Designing a minibinder against a MarR family regulator

The target is a MarR family EPS-associated transcriptional regulator from Pseudomonadota.

Target sequence: MTSEEVRYRLMQRLAQNPAVTQRELALEMGVSVGKINYCLRALIEKGHVKLGNFRRNPDKRHYTYLLTPAGVEAKAWATVHFLRRKRAEYETIQAEIRALQDELAALGIAPEPEQPKPATDPATATPRESP

Starting binder: DEEKKELKKLAKKLERLVDELLEEIDEDDDDDEDEEERERKRRFKRKAKRIKRYLKEFENFDEDDEDYVIASNKVLEALIKYAIFFIDYQEAN

Every structure and outcome we will discuss is a computed prediction, and none has been measured.

We begin with Asn73Ser + Ile87Leu in the binder's third helix. Asn73 hydrogen-bonds to the backbone of target Ala15, and Ile87 rests against target Val80 and Arg84. The calculation disfavors this variant, so the starting design remains our best so far, which we will call the reference. The binder cannot be placed reliably, and we cannot separate the two changes.

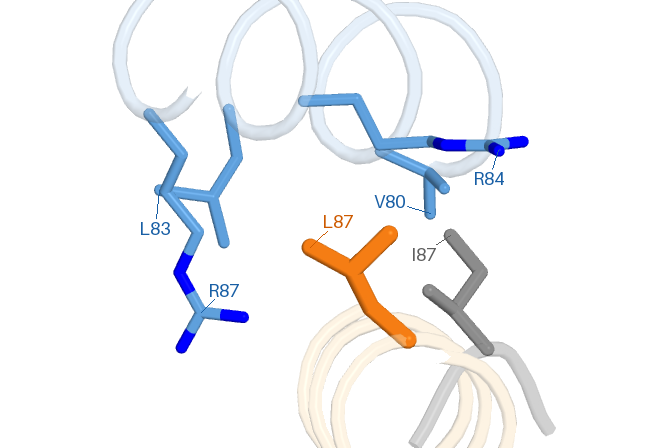
Ile87Leu near target Val80, Leu83, Arg84 and Arg87, with the old side chain gray, the new one orange and the target blue. Each close-up shows one of several predicted models, with close polar atoms joined by dashes; the discussion ignores those that don't recur across predictions.

Further along that helix, Glu91Asp shortens a side chain that only grazes target Arg87. Predicted affinity holds steady, and the reference stays. Asp91 forms a salt bridge with target Arg84, but a bridge this close to solvent may be worth little.

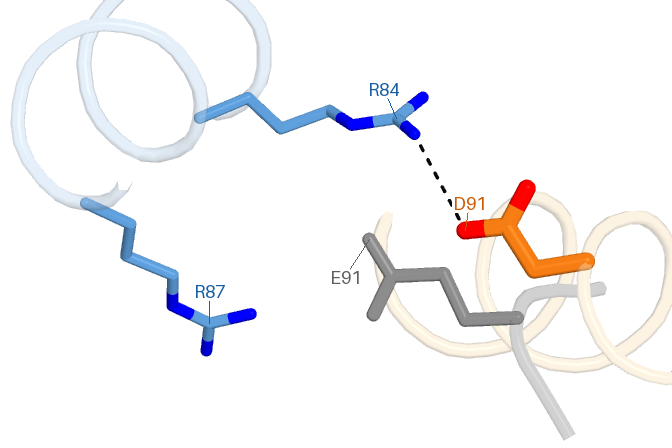
Glu91Asp with target Arg84 and Arg87.

Now consider Glu3Asp + Asn60Asp + Val69Ala + Phe85Val. In the first helix, Glu3 pairs with target Lys50 and leans on Pro69. In the third, Val69 meets target Pro18. Loop residue Asn60 and third-helix Phe85 have no lasting target contact. This variant is superior by the score and becomes the reference. Asp3 keeps both interactions, Ala69 sits lightly against target Pro18 and Leu66, and binder Tyr68 gains contact with target Lys50, while binder Ile84 loses target Leu83. The binder may settle a little differently, but no single change can take the credit.

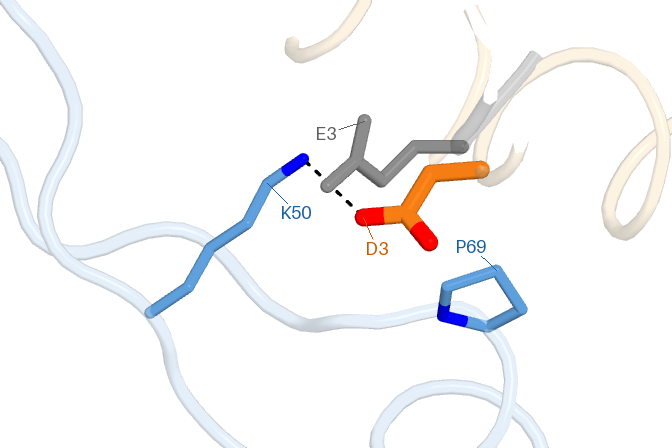
Glu3Asp with target Lys50 and Pro69.

Tyr68Trp changes that third-helix tyrosine, which lies against target Lys50 and hydrogen-bonds to the backbone of Leu67. Predicted affinity falls sharply, and we keep tyrosine. No dependable complex emerges. Tryptophan is bulkier and lacks the hydroxyl, so it probably cannot reproduce the fit against the target's strand.

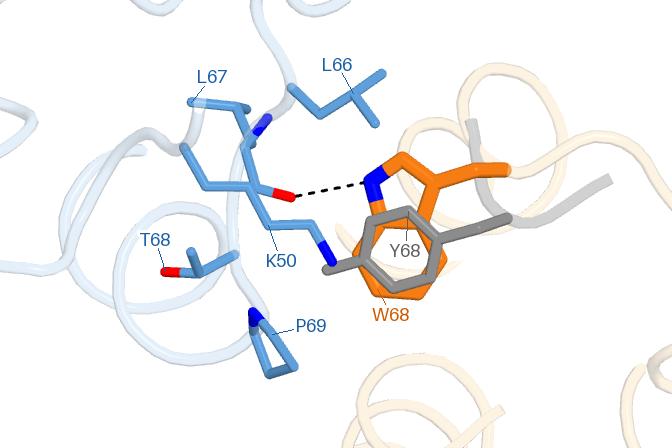
Tyr68Trp among target Lys50, Leu66, Leu67, Thr68 and Pro69.

Asp3Pro replaces the acid that contacts target Lys50 and Pro69. The calculation strongly disfavors it, leaving the reference as it is and the variant's placement uncertain. Proline cannot form the salt bridge and also constrains the backbone near the start of the helix; either could matter.

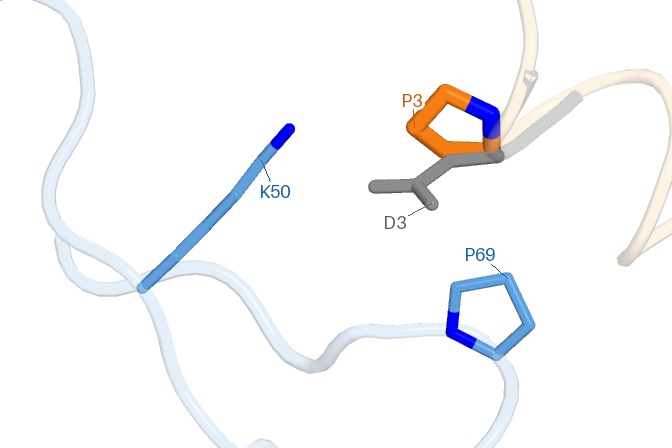
Asp3Pro with target Lys50 and Pro69.

One turn along, Leu7Val alters a residue that just brushes target Pro69. The variant is far inferior by the score and is dropped, with no trustworthy binding geometry. So light a contact hardly explains this. Valine is shorter and less suited to a helix, which might disturb the binder's own packing.

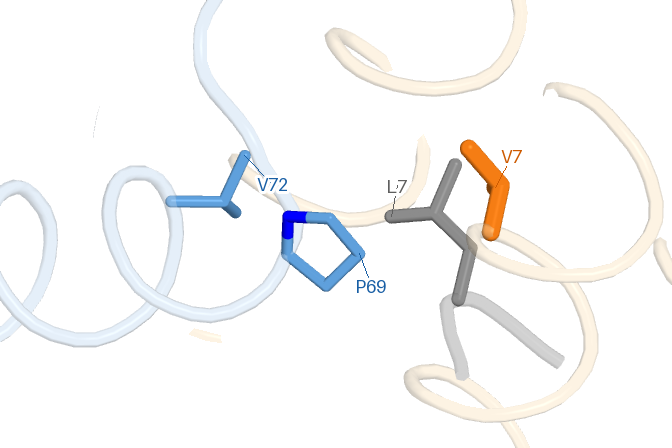
Leu7Val near target Pro69 and Val72.

Another turn brings us to Leu10Met, where leucine lies against target Val72 and Glu73. Predicted affinity rises, and Met10 joins the reference. Methionine contacts target Pro69 instead. Binder Ala69 settles against target Pro18 and binder Ile84 regains target Leu83, although binder Lys13 loses its salt bridge to target Glu73. A flexible, unbranched side chain plausibly lets the nonpolar surfaces fit together more closely.

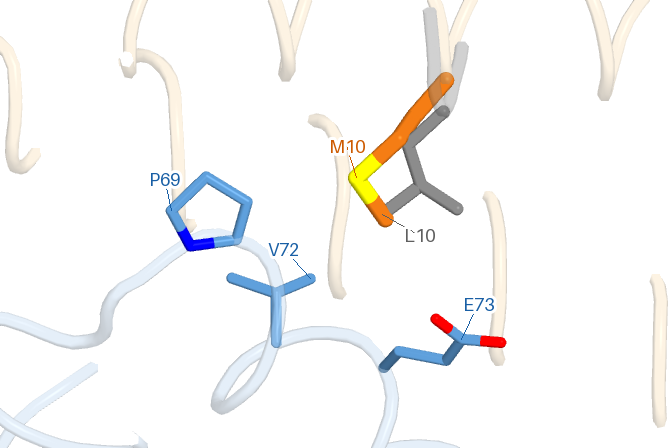
Leu10Met with target Pro69, Val72 and Glu73.

Next comes Met10Val + Tyr68Glu + Leu76Arg + Leu79Phe. Met10 touches target Pro69, and Tyr68 holds target Lys50, Leu66 and Leu67. In the third helix, Leu76 covers target Val72, Lys75 and Ala76, and Leu79 also meets Ala76. The calculation disfavors this set heavily, and we discard it. There is no reliable structure to inspect. Removing the tyrosine ring and putting a charge into a largely nonpolar patch are both plausible causes, though neither is isolated.

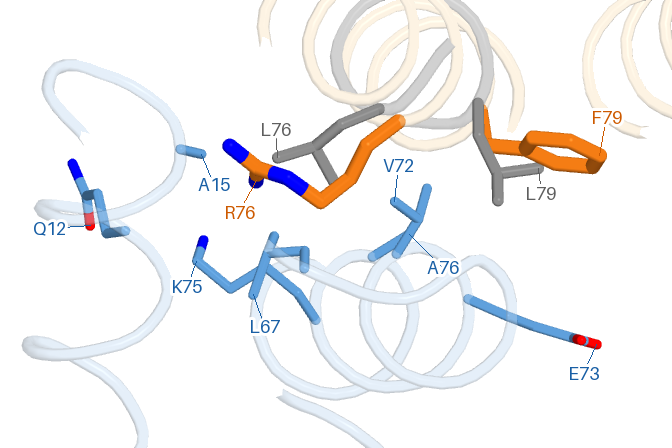
Leu76Arg and Leu79Phe, laid onto the earlier design's pose, with target Gln12, Ala15, Leu67, Val72, Glu73, Lys75 and Ala76.

Ser72Ala + Ala83Leu changes two small residues on the third helix. Ser72 skims target Leu67 and Val72, and Ala83 only just reaches target Val80. The calculation favors the pair, and both are carried forward. Ala72 remains a light contact, whereas the binder's Leu83 spreads over target Ala76, Trp77 and Val80. Binder Met10 also picks up target Val72. Leucine filling a hydrophobic space is an attractive explanation, but alanine's preference for helices may contribute too.

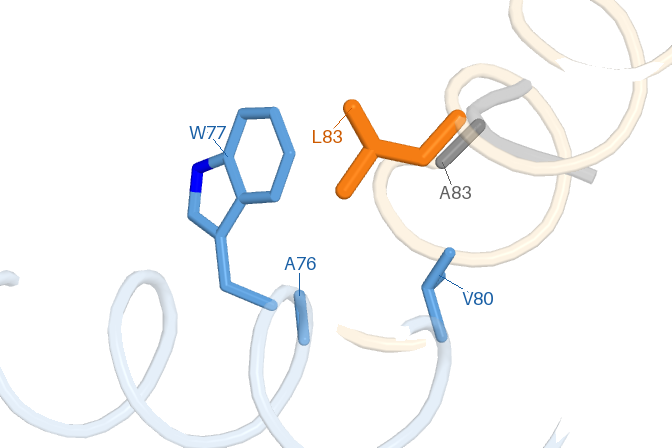
Ala83Leu with target Ala76, Trp77 and Val80.

Take Tyr68Phe + Leu83Arg. The tyrosine touches target Lys50 and Leu66 and bonds to the Leu67 backbone, while the leucine covers target Ala76, Trp77 and Val80. Predicted affinity falls, so neither is kept. Phe68 preserves the ring contacts but has no hydroxyl for the hydrogen bond, and binder Arg83 retains only target Val80. Either loss could account for the decline.

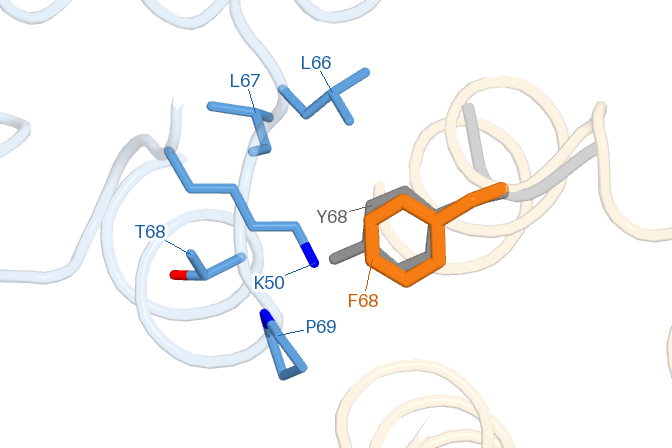
Tyr68Phe among target Lys50, Leu66, Leu67, Thr68 and Pro69.

In Leu7Ile + Ala69Leu + Ile80Tyr + Leu83Trp, Leu7 starts out against target Pro69 and Ala69 against target Pro18. On the third helix, Ile80 meets target Ala76 and Thr79, beside Leu83 on its Ala76, Trp77 and Val80 patch. This variant is markedly inferior by the score and is set aside. Its position on the target is unresolved. The larger side chains may crowd the interface, and isoleucine, like valine earlier, branches close to the backbone at position 7.

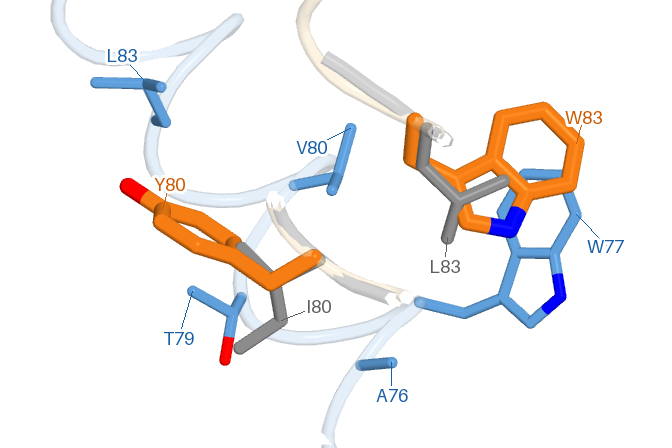
Leu83Trp and Ile80Tyr, laid onto the earlier design's pose, with target Ala76, Trp77, Thr79, Val80 and Leu83.

Leu76Phe changes the residue lying across target Val72, Lys75 and Ala76. The calculation disfavors it, and leucine stays. Phe76 keeps target Lys75 and Ala76 but loses Val72, as does binder Met10. A rigid, flat ring seems to fit this spot less well and may nudge its neighbors away.

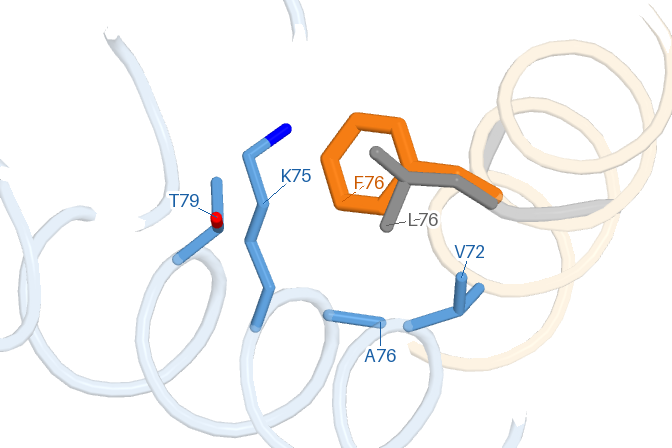
Leu76Phe, with the old binder laid onto the new pose, near target Val72, Lys75, Ala76 and Thr79.

We turn to Asp3Tyr + Ala72Ser + Leu79Met + Glu91Met. Asp3 and Glu91 form salt bridges with target Lys50 and Arg84, respectively. Ala72 grazes target Leu67 and Val72, and Leu79 touches target Ala76. The variant is inferior by the score, and the reference stands. Tyr3 lies against target Lys50, Thr68 and Pro69, and Met79 reaches target Glu73 as well as Ala76. However, both bridges are gone, and binder Tyr68 loses target Lys50. The added contacts may not repay the lost charge pairing, though the changes cannot be judged individually.

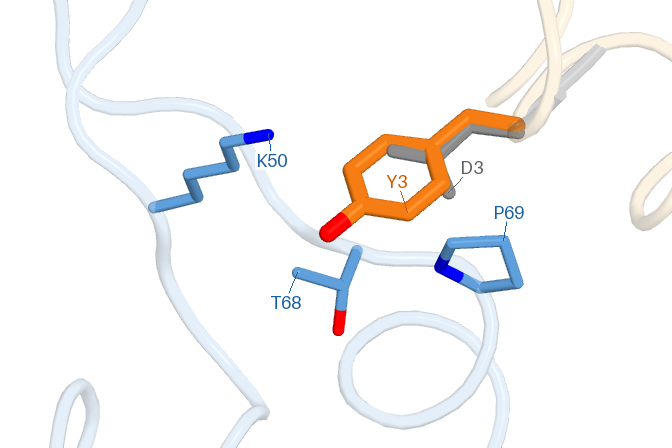
Asp3Tyr, with the old binder laid onto the new pose, near target Lys50, Thr68 and Pro69.

Glu6Lys + Glu91Asp involves a first-helix glutamate resting on target Pro69 and the glutamate paired with target Arg84. The calculation is indifferent, and we keep the reference. Both contacts survive. Position 6 probably touches the proline through its carbon chain, which either residue supplies, and either acid at 91 can reach the arginine.

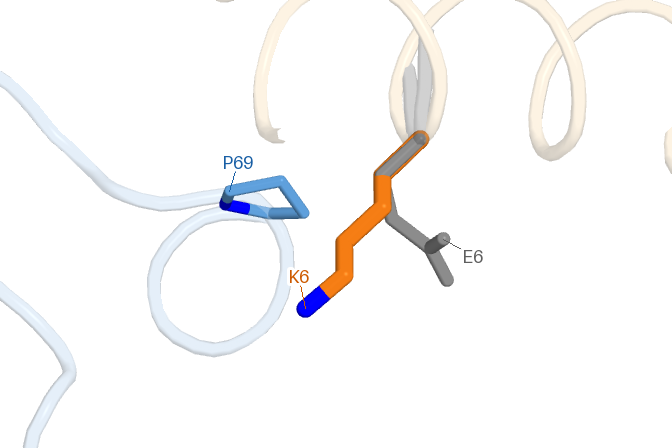
Glu6Lys with target Pro69.

Ile80Thr changes the residue touching target Ala76 and Thr79. Predicted affinity rises, and this becomes the reference. Thr80 keeps target Thr79 and gives up Ala76, so the contacts alone do not explain the gain. Perhaps a smaller, more polar side chain relieves crowding between the helices.

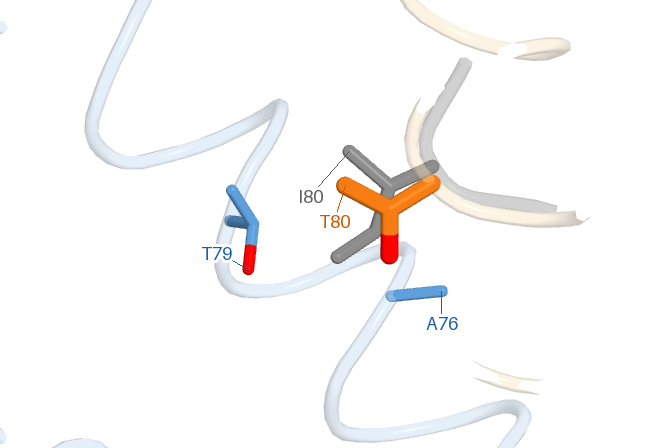
Ile80Thr with target Ala76 and Thr79.

Now we have Glu37Ala + Ile87Leu. Glu37, in the second helix, makes no steady contact with the target, and Ile87 lightly touches target Val80 and Arg84. The variant is level by the score and is not adopted. Ala37 makes no lasting contact either, and Leu87 just brushes target Val80, suggesting that little depends on these changes.

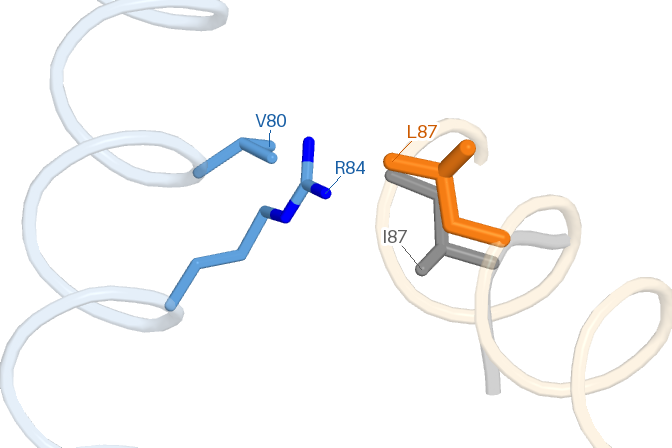
Ile87Leu with target Val80 and Arg84.

Then comes Glu37Ala + Asp62Glu + Asp65Glu + Asn73Ser. Neither Glu37 nor loop residue Asp62 engages the target steadily. Asp65, early in the third helix, hydrogen-bonds to the backbone of target Asn53 and touches Phe54 and Leu66, while Asn73 rests on target Ala15. Predicted affinity is essentially unchanged, and the reference stays. Glu65 loses those contacts, and Ser73 only skims Ala15. These interactions appear dispensable here, unless the other changes compensate.

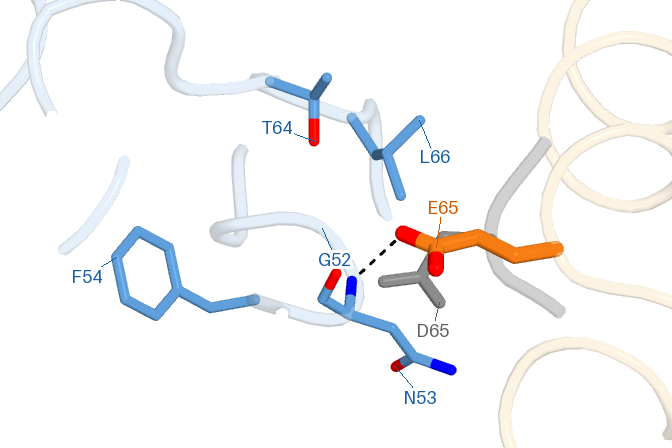
Asp65Glu with target Gly52, Asn53, Phe54, Thr64 and Leu66.

Ile87Leu on its own again replaces the light contact with target Val80 and Arg84. The calculation shows no real preference, so isoleucine remains. Leu87 lies against target Arg84, and the two isomers seem interchangeable here. Both changes from our opening variant have now been tolerated separately, so that earlier decline may reflect their combination or the different surrounding sequence.

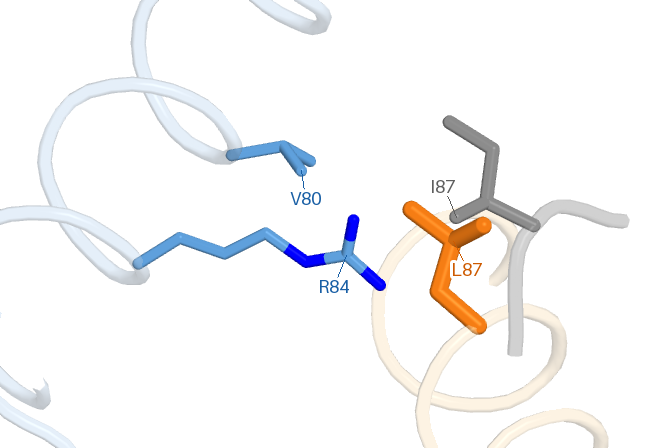
Ile87Leu alone, with target Val80 and Arg84.

The best design overall therefore carries Glu3Asp + Leu10Met + Asn60Asp + Val69Ala + Ser72Ala + Ile80Thr + Ala83Leu + Phe85Val. It is far superior to the start by the score, and its interface is predicted with confidence.

Final binder: DEDKKELKKMAKKLERLVDELLEEIDEDDDDDEDEEERERKRRFKRKAKRIKRYLKEFEDFDEDDEDYAIAANKVLEALTKYLIVFIDYQEAN

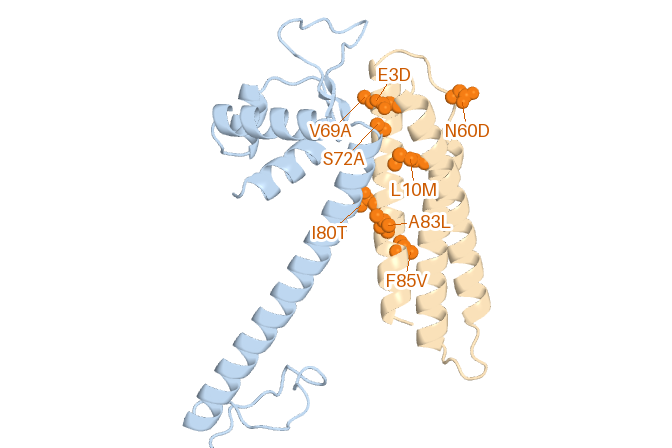
The whole final complex, with the target pale blue, the binder pale orange and the side chains that differ from the start as orange spheres.

So what does this target want? The predictions favor a binder whose first helix gathers around target Pro69, with an acid at position 3 facing target Lys50, leucine at 7 and a flexible methionine at 10. On the third helix, they favor tyrosine at 68, offering a ring to target Lys50 and Leu66 and a hydrogen bond to the Leu67 backbone. Leucines at 76 and 83 cover the target helix from Val72 to Val80, and threonine is preferred to isoleucine at 80. Alanines at 69 and 72 belong to favored variants, although, like the leucine at 83, they were never tested alone. Acids at 88 and 91 meet target Arg87 and Arg84, and there appears to be some latitude at binder positions 6, 65, 73, 87 and 91.

The predictions argue against proline at binder position 3, valine at 7, tryptophan at 68 and phenylalanine at 76. Less certainly, because the changes came in groups, they also discourage arginine at 76 or 83 and large aromatic rings at 80 and 83. Across the middle of this interface, they favor moderately sized, mostly nonpolar side chains, with the charge pairs at either end.